The target is a ferredoxin from Cytophagales, one of a family of iron-sulfur proteins that carry electrons. Its binding site consists almost entirely of loops, and the binder is a helical miniprotein of 63 residues.

Target sequence: MENVIVITSLKDRSIIFSDNEESFLDIFKKEKIQWMNICGGKGKCTTCRMLVVNGSENISKPAEVEERFLFLNRLKPGERLACQAKPIKGRIEIKTPRDYKLPHINYSDD

Starting binder: SDDDDDDDDDSVRNVREMLKDMNYESVEFFKRIFKENVPDLDPKEARKMLKAIEKALAERARR

Predicted starting complex, target first:
């Protein structure tokens, strides 16, 4: 089984991961991938959004804060918080939501 | 040397680090997103974050 994250908005950037309790945001920081986030992973805001394109069953279950933001319409269906979600196994395809793209980054899916 | 601003909360340090790689347009965009999320932030942290954002805008506006 290959454990891979593919970021389709960043030219299919592929990251090999281990099930080691790291969040997607932790992994992005280690890989030097710039990802919008204001609270630095405290789970208090929805700025670290990612859209799951494929492989949602390979990601940790939604955290309570994610479920609360979904209930409040602060997070859209299909979105996860990169600071809360953890890759567990297998192939996972994600992308940067349009409204959270940084202007200085050249995304491949625009 | 021990009164470094880097003693701030991890969230404020995170904002400063993100700003380093941003051009003027990205800092302006970051400021808009920040303002939308101020009610969710600790007021002390928010003031420090805003100070860092405004400093970044001023530095980049110099050309």
């Amino acid at each position: 089984m290959e454990n891979v994250i593919v970021i389709t908005s960043l030219k299919d950037r592929s990251i090999i991961f281990s099930d080691n309790e790291e969040s997607f945001l932790d992994i992005f920081k280690k890989e030097k991938i710039q990802w919008m986030n204001i609270c630095g992973g405290k789970g208090k805001c929805t700025t670290c959004r990612m859209l799951v394109v494929n492989g949602s069953e390979n990601i940790s279950k939604p955290a309570e804060v994610e479920e609360r933001f979904l209930f409040l319409n602060r997070l859209k269906p299909g979105e996860r918080l990169a600071c809360q979600a953890k890759p567990i196994k297998g192939r996972i395809e994600i992308k940067t939501p349009r409204d959270y793209k940084l202007p200085h980054i050249n995304y491949s899916d625009d | 040397s021990d009164d470094d601003d880097d003693d701030d909360d991890d969230s404020v340090r995170n904002v400063r680090e993100m700003l380093k790689d941003m051009n003027y347009e990205s800092v302006e965009f970051f400021k808009r997103i920040f303002k939308e999320n101020v009610p969710d932030l600790d007021p002390k942290e928010a003031r420090k974050m805003l100070k860092a954002i405004e400093k970044a805008l001023a530095e980049r506006a110099r050309r």

All structures and binding changes here come from computational modelling of the interface, not from measurement.

At the start, binder helix 1 runs along target residues M36 to G40. Helix 2 lays nonpolar side chains against target M36 and I38 and reaches the target's Y100 to H104 loop. Each design modifies the current lead, initially this starting binder.

## Design 1: positions 11, 38 and 44

The replacements are S11->A, V38->A and K44->A. Binder S11, in helix 1, hydrogen-bonds to the backbone of target C39, while the other two make no lasting contact.

The variant should bind about as well as the current lead, which stays. Binder A11 only grazes target I38, C39 and K42, so the serine's hydrogen bond seems dispensable.

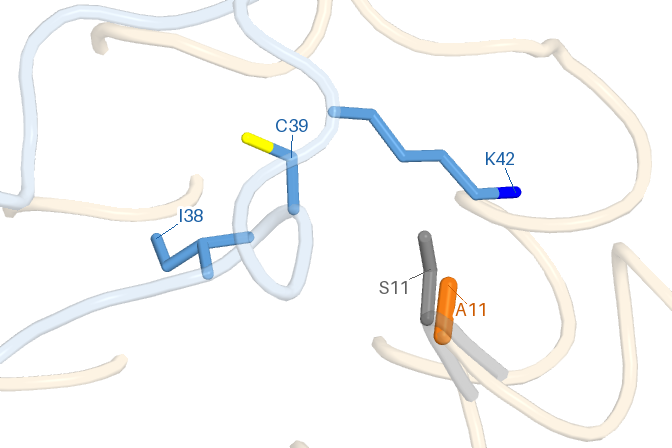
S11->A beside target I38, C39 and K42, with the old side chain gray, the new one orange and target residues blue. Only one of the repeated predictions is pictured each time, with dashes for its possible hydrogen bonds; the discussion ignores those that don't recur across predictions.

## Design 2: positions 18 and 25

This design pairs M18->Q in helix 1 with E25->K in helix 2. Binder M18 rests against target M36 and N37, and binder E25 brushes target P103.

Predicted binding is better, and this becomes the current lead. Binder Q18 hydrogen-bonds to both the backbone and side chain of target N37, while binder K25 settles against target P103. An amide plausibly suits this polar loop edge better than methionine does, though either replacement could supply the gain.

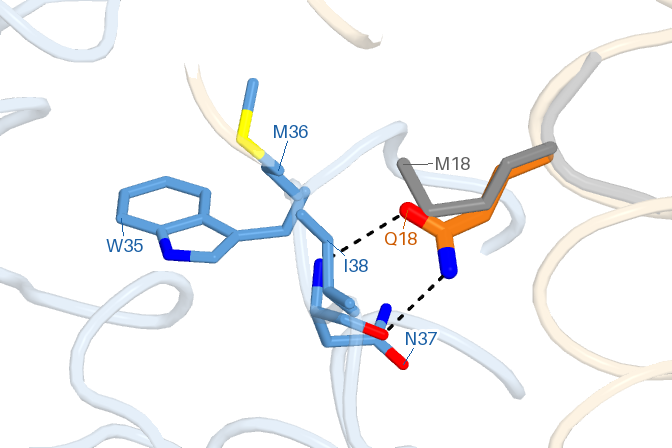
M18->Q with target W35, M36, N37 and I38.

## Design 3: positions 10 and 11

D10->P joins S11->A in helix 1. Binder D10 has no steady partner, and in the current lead S11 hydrogen-bonds to target K42.

The pair appears to improve modelled binding and is carried forward. Neither new residue holds a target contact, but binder I33 regains its packing against target I38, lost in design 2. Proline may help define the start of the helix.

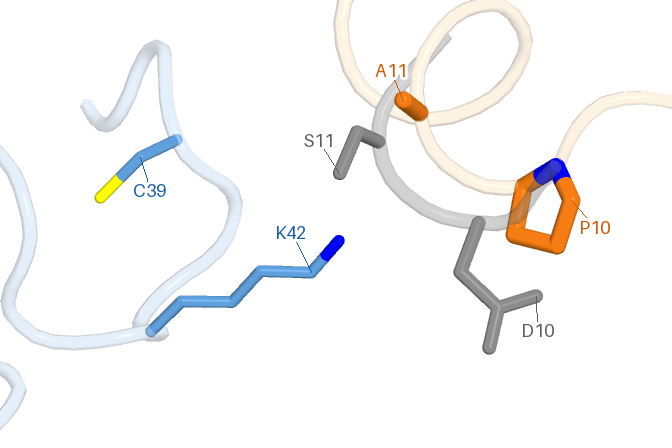
D10->P and S11->A, shown with target C39 and K42.

## Design 4: positions 7, 30 and 37

The binder receives D7->Y, F30->Y and N37->H. Its loop residue D7 makes no regular contact. In helix 2, F30 lies against target M36 and I38, and binder N37 against target C45 and T47.

Predicted affinity is improved, so all three enter the current lead. Binder Y7 stays unengaged, and Y30 keeps the phenylalanine's partners. Binder H37 retains the asparagine's contacts, reaches target Y100 and hydrogen-bonds to target T46. A ring that both packs and hydrogen-bonds is a plausible explanation, but this design does not isolate it.

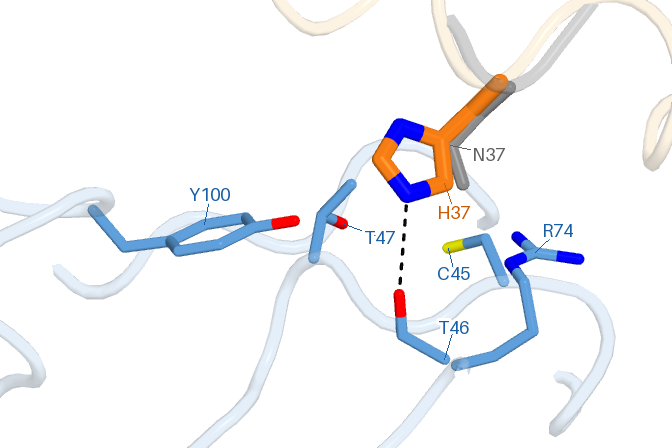
Binder N37->H among target C45, T46, T47, R74 and Y100.

## Design 5: positions 21 and 34

Next come D21->S and F34->V. Binder D21, in a loop, skims target Q34 and H104, and binder F34, in helix 2, covers target I38.

In silico, affinity declines, and the current lead stays. Binder S21 gains hydrogen bonds to target Q34 and H104, and binder V34 still meets target I38. However, contacts with target C39 and C45 disappear, as does the salt bridge from binder E45 to target K42. The smaller valine may support the surrounding interface less well.

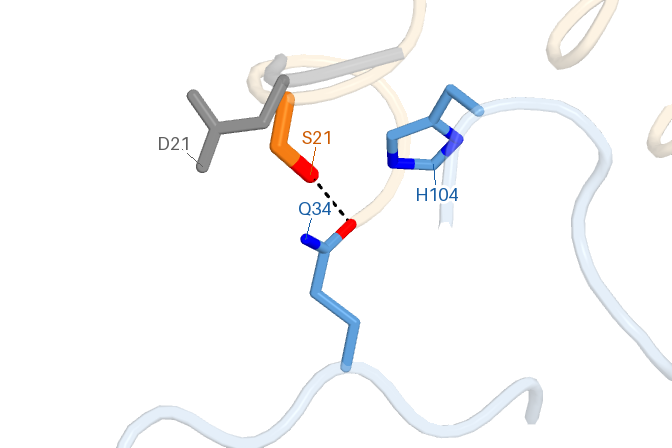
D21->S near target Q34 and H104.

## Design 6: position 25

The single replacement K25->Q changes the helix 2 residue that leans on target P103.

Computed affinity is similar, and the current lead keeps lysine. Glutamine makes the same contact, suggesting that the side chain's carbon stem matters more than a positive charge.

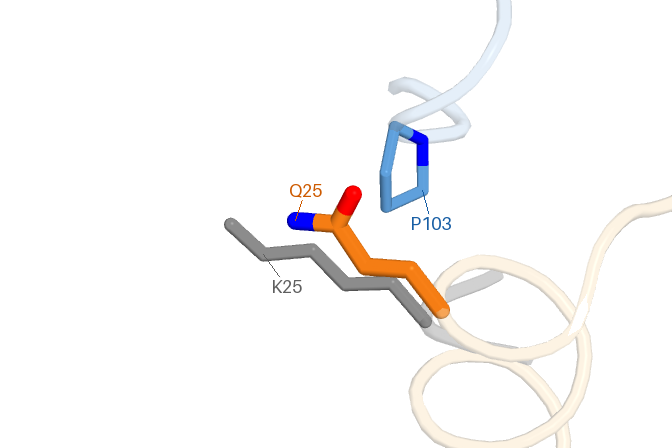
K25->Q beside target P103.

## Design 7: positions 37 and 41

H37->N is combined with L41->Q. Binder H37 engages target C45, T46, T47 and Y100, and binder L41, in the loop after helix 2, touches target I38 and C39.

This variant is expected to bind less tightly than the current lead and is set aside. The asparagine makes only glancing contacts, and the glutamine makes no steady ones. Losing the ring and losing the nonpolar leucine may both contribute.

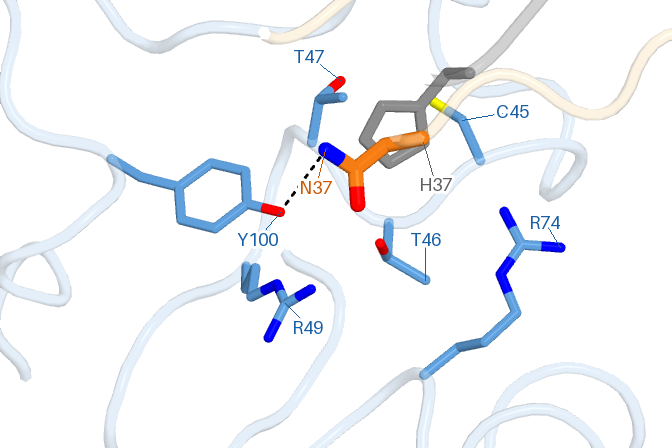
H37->N with target C45, T46, T47, R74 and Y100.

## Design 8: positions 29 and 30

F29->H and Y30->L alter neighbours in helix 2. Binder F29 nestles among target M36 and Y100 to P103, while binder Y30 covers target M36 and I38.

The prediction is worse than for the current lead, so neither is kept. Binder H29 hydrogen-bonds to the backbone of target D99 and K101 but packs only against P103. Binder L30 retains the tyrosine's partners. The new hydrogen bonds probably fail to repay the lost nonpolar packing, since polar groups must shed water to form them.

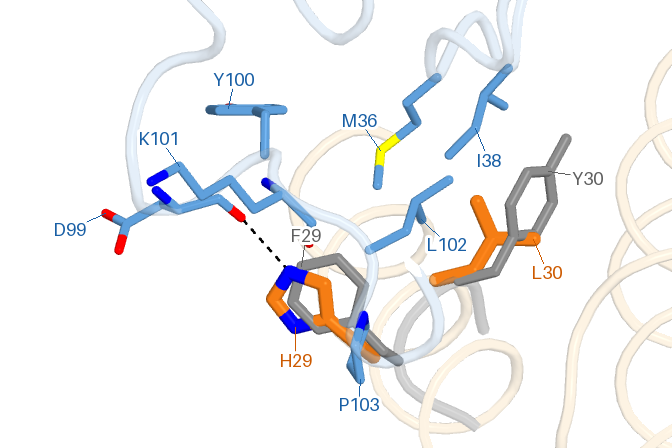
F29->H and Y30->L with target M36, I38 and D99 to P103.

## Design 9: position 30

Y30->W enlarges the binder ring that sits against target M36 and I38.

The replacement appears to impair modelled binding severely, and tyrosine stays. Tryptophan touches the same two residues, but binder N14 loses a hydrogen bond to target N37, and binder H37 leaves target C45. The double ring may be too bulky, shifting the binder on its site.

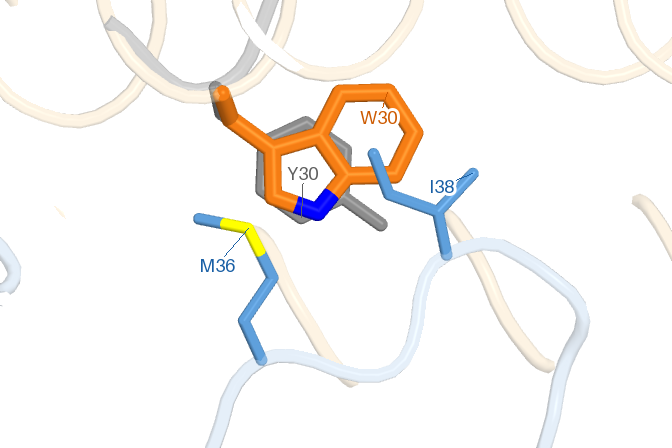
Y30->W against target M36 and I38.

## Design 10: positions 1 and 21

The replacements are S1->P and D21->E. Binder S1, at the chain's tip, has no steady partner, and D21 lightly touches target Q34 and H104.

Predicted affinity is compromised, and the current lead stands. Binder E21 rests on target Q34 and makes a backbone hydrogen bond to target H104, while binder L41 loses target C39. These contacts do not clearly explain the decline, though as in design 5, extra contacts at position 21 come with no overall gain.

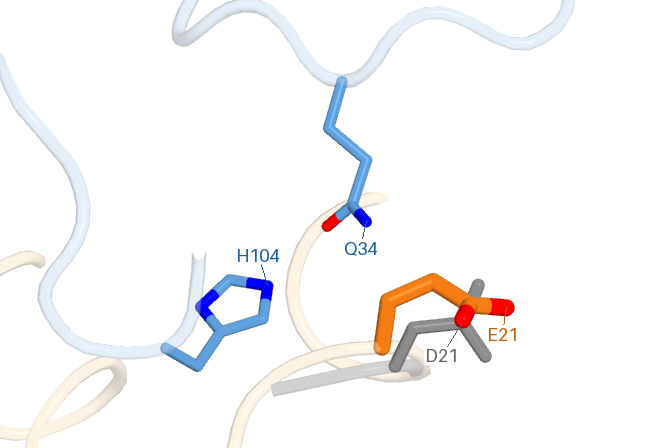
D21->E near target Q34 and H104.

## Design 11: positions 15, 18 and 55

This design combines V15->T, Q18->M and K55->R. In the current lead, V15 in helix 1 and K55 in helix 3 lack stable contacts, whereas Q18 hydrogen-bonds to target N37.

Computed affinity falls relative to the current lead, and the set is dropped. Binder M18 lies against target W35 instead, and binder H37 loses its hydrogen bond to target T46. Removing the amide is a likely cause, consistent with design 2, although position 18 changes alone in neither.

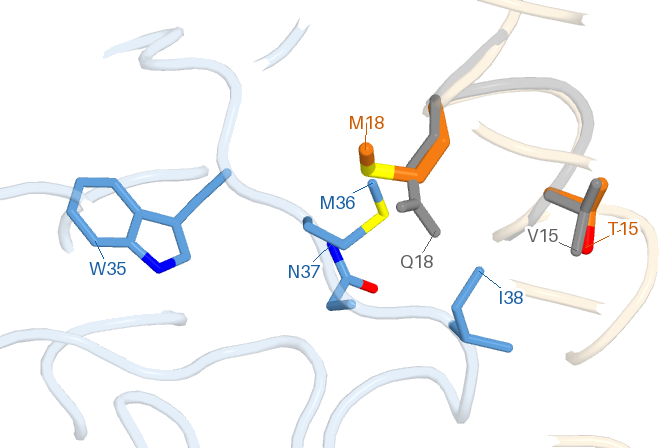
Q18->M and V15->T with target W35 to I38.

## Design 12: positions 14, 29 and 37

N14->T, F29->N and H37->V arrive together. Binder N14 hydrogen-bonds to target N37, binder F29 contacts target M36 and Y100 to P103, and binder H37 meets target T46, T47 and Y100.

Predicted affinity is far lower, so the current lead remains. The variant cannot be placed reliably on the target, leaving its contacts unknown. Shrinking three separate anchors probably removes too much support.

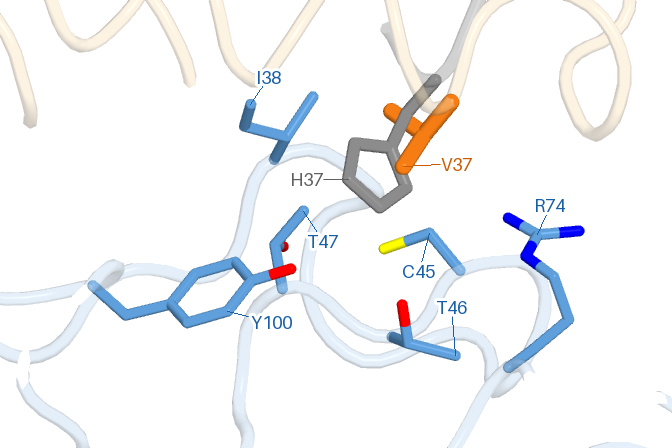
H37->V with target I38, C45, T46, T47, R74 and Y100.

## Design 13: positions 18 and 23

Q18->R accompanies N23->F. Binder Q18 hydrogen-bonds to target N37, and the binder's loop residue N23 just reaches target H104.

The variant is expected to bind much less tightly and is discarded. No trustworthy bound arrangement emerges. Arginine may be too long for the glutamine's place, or phenylalanine may disturb the loop between the helices.

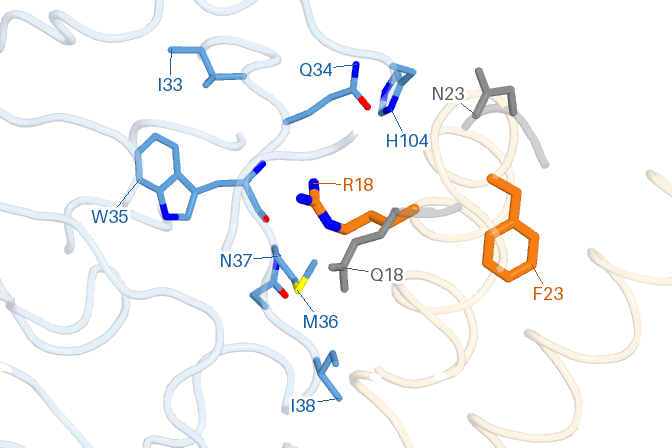
Q18->R and N23->F, overlaid on the earlier design's pose, with target I33 to I38 and H104.

## Design 14: position 2

D2->P alters the binder's acidic N-terminal tail, where the aspartate has no lasting target contact.

Predicted binding is better, making this the current lead. Proline has no steady partner either, and binder H37 loses its packing against target C45. The contacts do not explain the gain.

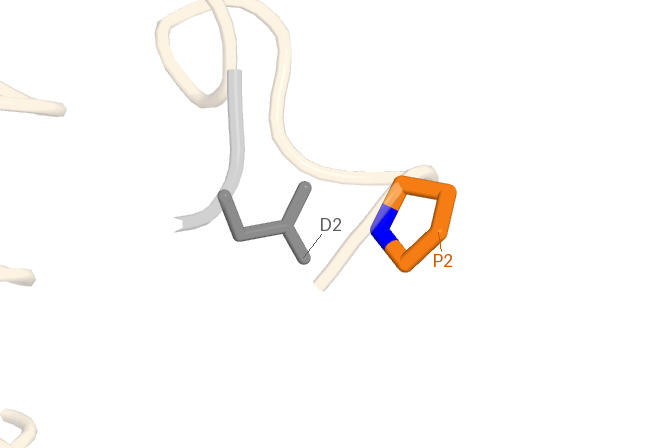
D2->P with the old binder overlaid on the new pose and no target residue near enough to draw.

## Design 15: position 37

H37->L replaces the binder histidine that hydrogen-bonds to target T46 and lies against target T47 and Y100.

Leucine appears to impair modelled binding and is not kept. It packs against target I38, C45 and T47 but gives up T46 and Y100, and binder Y30, D40 and L41 also lose contacts. Nonpolar bulk alone seems a poor substitute for a hydrogen-bonding ring.

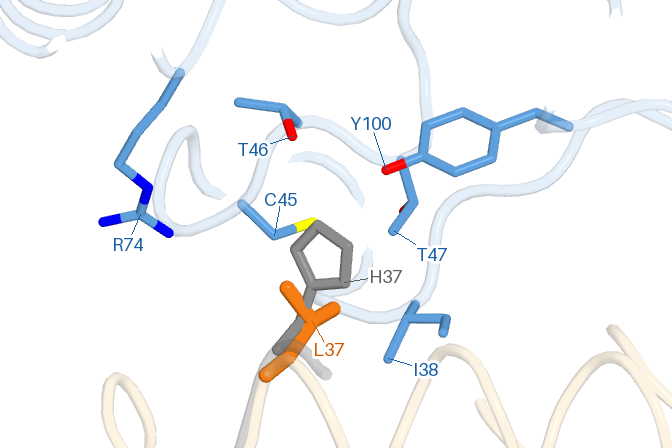
H37->L among target I38, C45, T46, T47, R74 and Y100.

## Design 16: positions 29 and 37

F29->A is paired with H37->L. Binder F29 spans target M36 and Y100 to P103, and binder H37 contacts target T46, T47 and Y100.

Predicted affinity is severely compromised, and the current lead is unchanged. Binder A29 reaches only target P103, and binder L37 meets target I38 and T47. The drop exceeds that for H37->L alone, pointing to the missing phenyl ring as the extra cost.

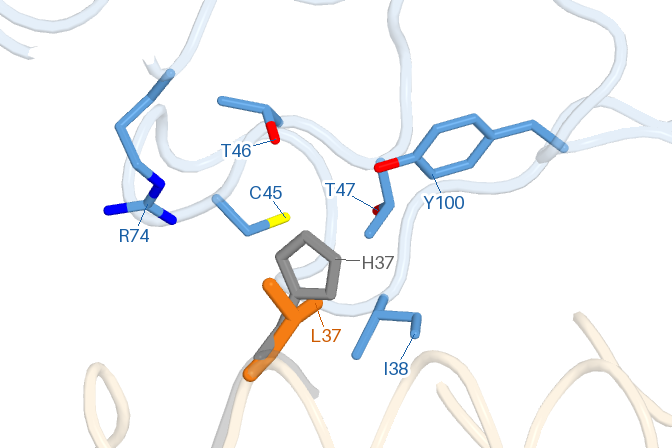
H37->L in the double variant, with target I38, C45, T46, T47, R74 and Y100.

## What the predictions favor

The best overall is design 14, predicted to bind far better than the start. It carries D2->P, D7->Y, D10->P, S11->A, M18->Q, E25->K, F30->Y and N37->H.

Final binder: SPDDDDYDDPAVRNVREQLKDMNYKSVEFYKRIFKEHVPDLDPKEARKMLKAIEKALAERARR

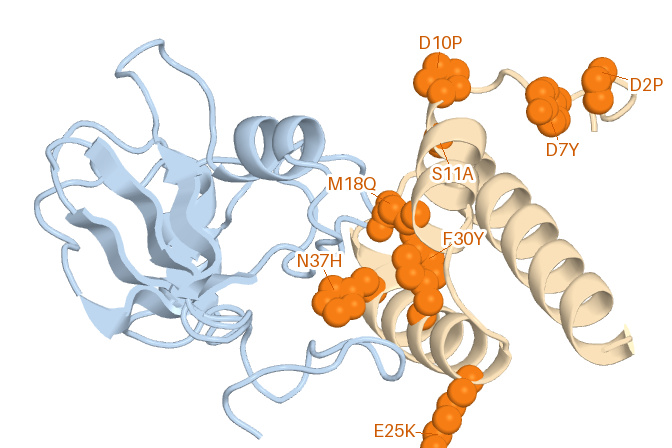
The whole final complex, with the target pale blue, the binder pale orange and side chains that differ from the start as orange spheres.

The predictions favor a largely nonpolar centre. Binder F29 spreads its ring across target M36 and Y100 to P103, while binder Y30, I33, F34 and L41 gather around target I38.

Around that centre, they favor well-placed polar groups: amides at binder positions 14 and 18 for target N37, and histidine at binder position 37 for target T46. Binder S26 hydrogen-bonds to target H104, and binder D40 and E45 form salt bridges with target R74 and K42, though these three binder positions are untested. Binder position 25 accepts lysine or glutamine.

The predictions argue against tryptophan at binder position 30, leucine at 37 and small or polar residues at 29. Less certainly, because other replacements accompany them, they also discourage changes to binder Q18, F34 and L41. Extra hydrogen bonds do not appear to pay when central packing is lost alongside them.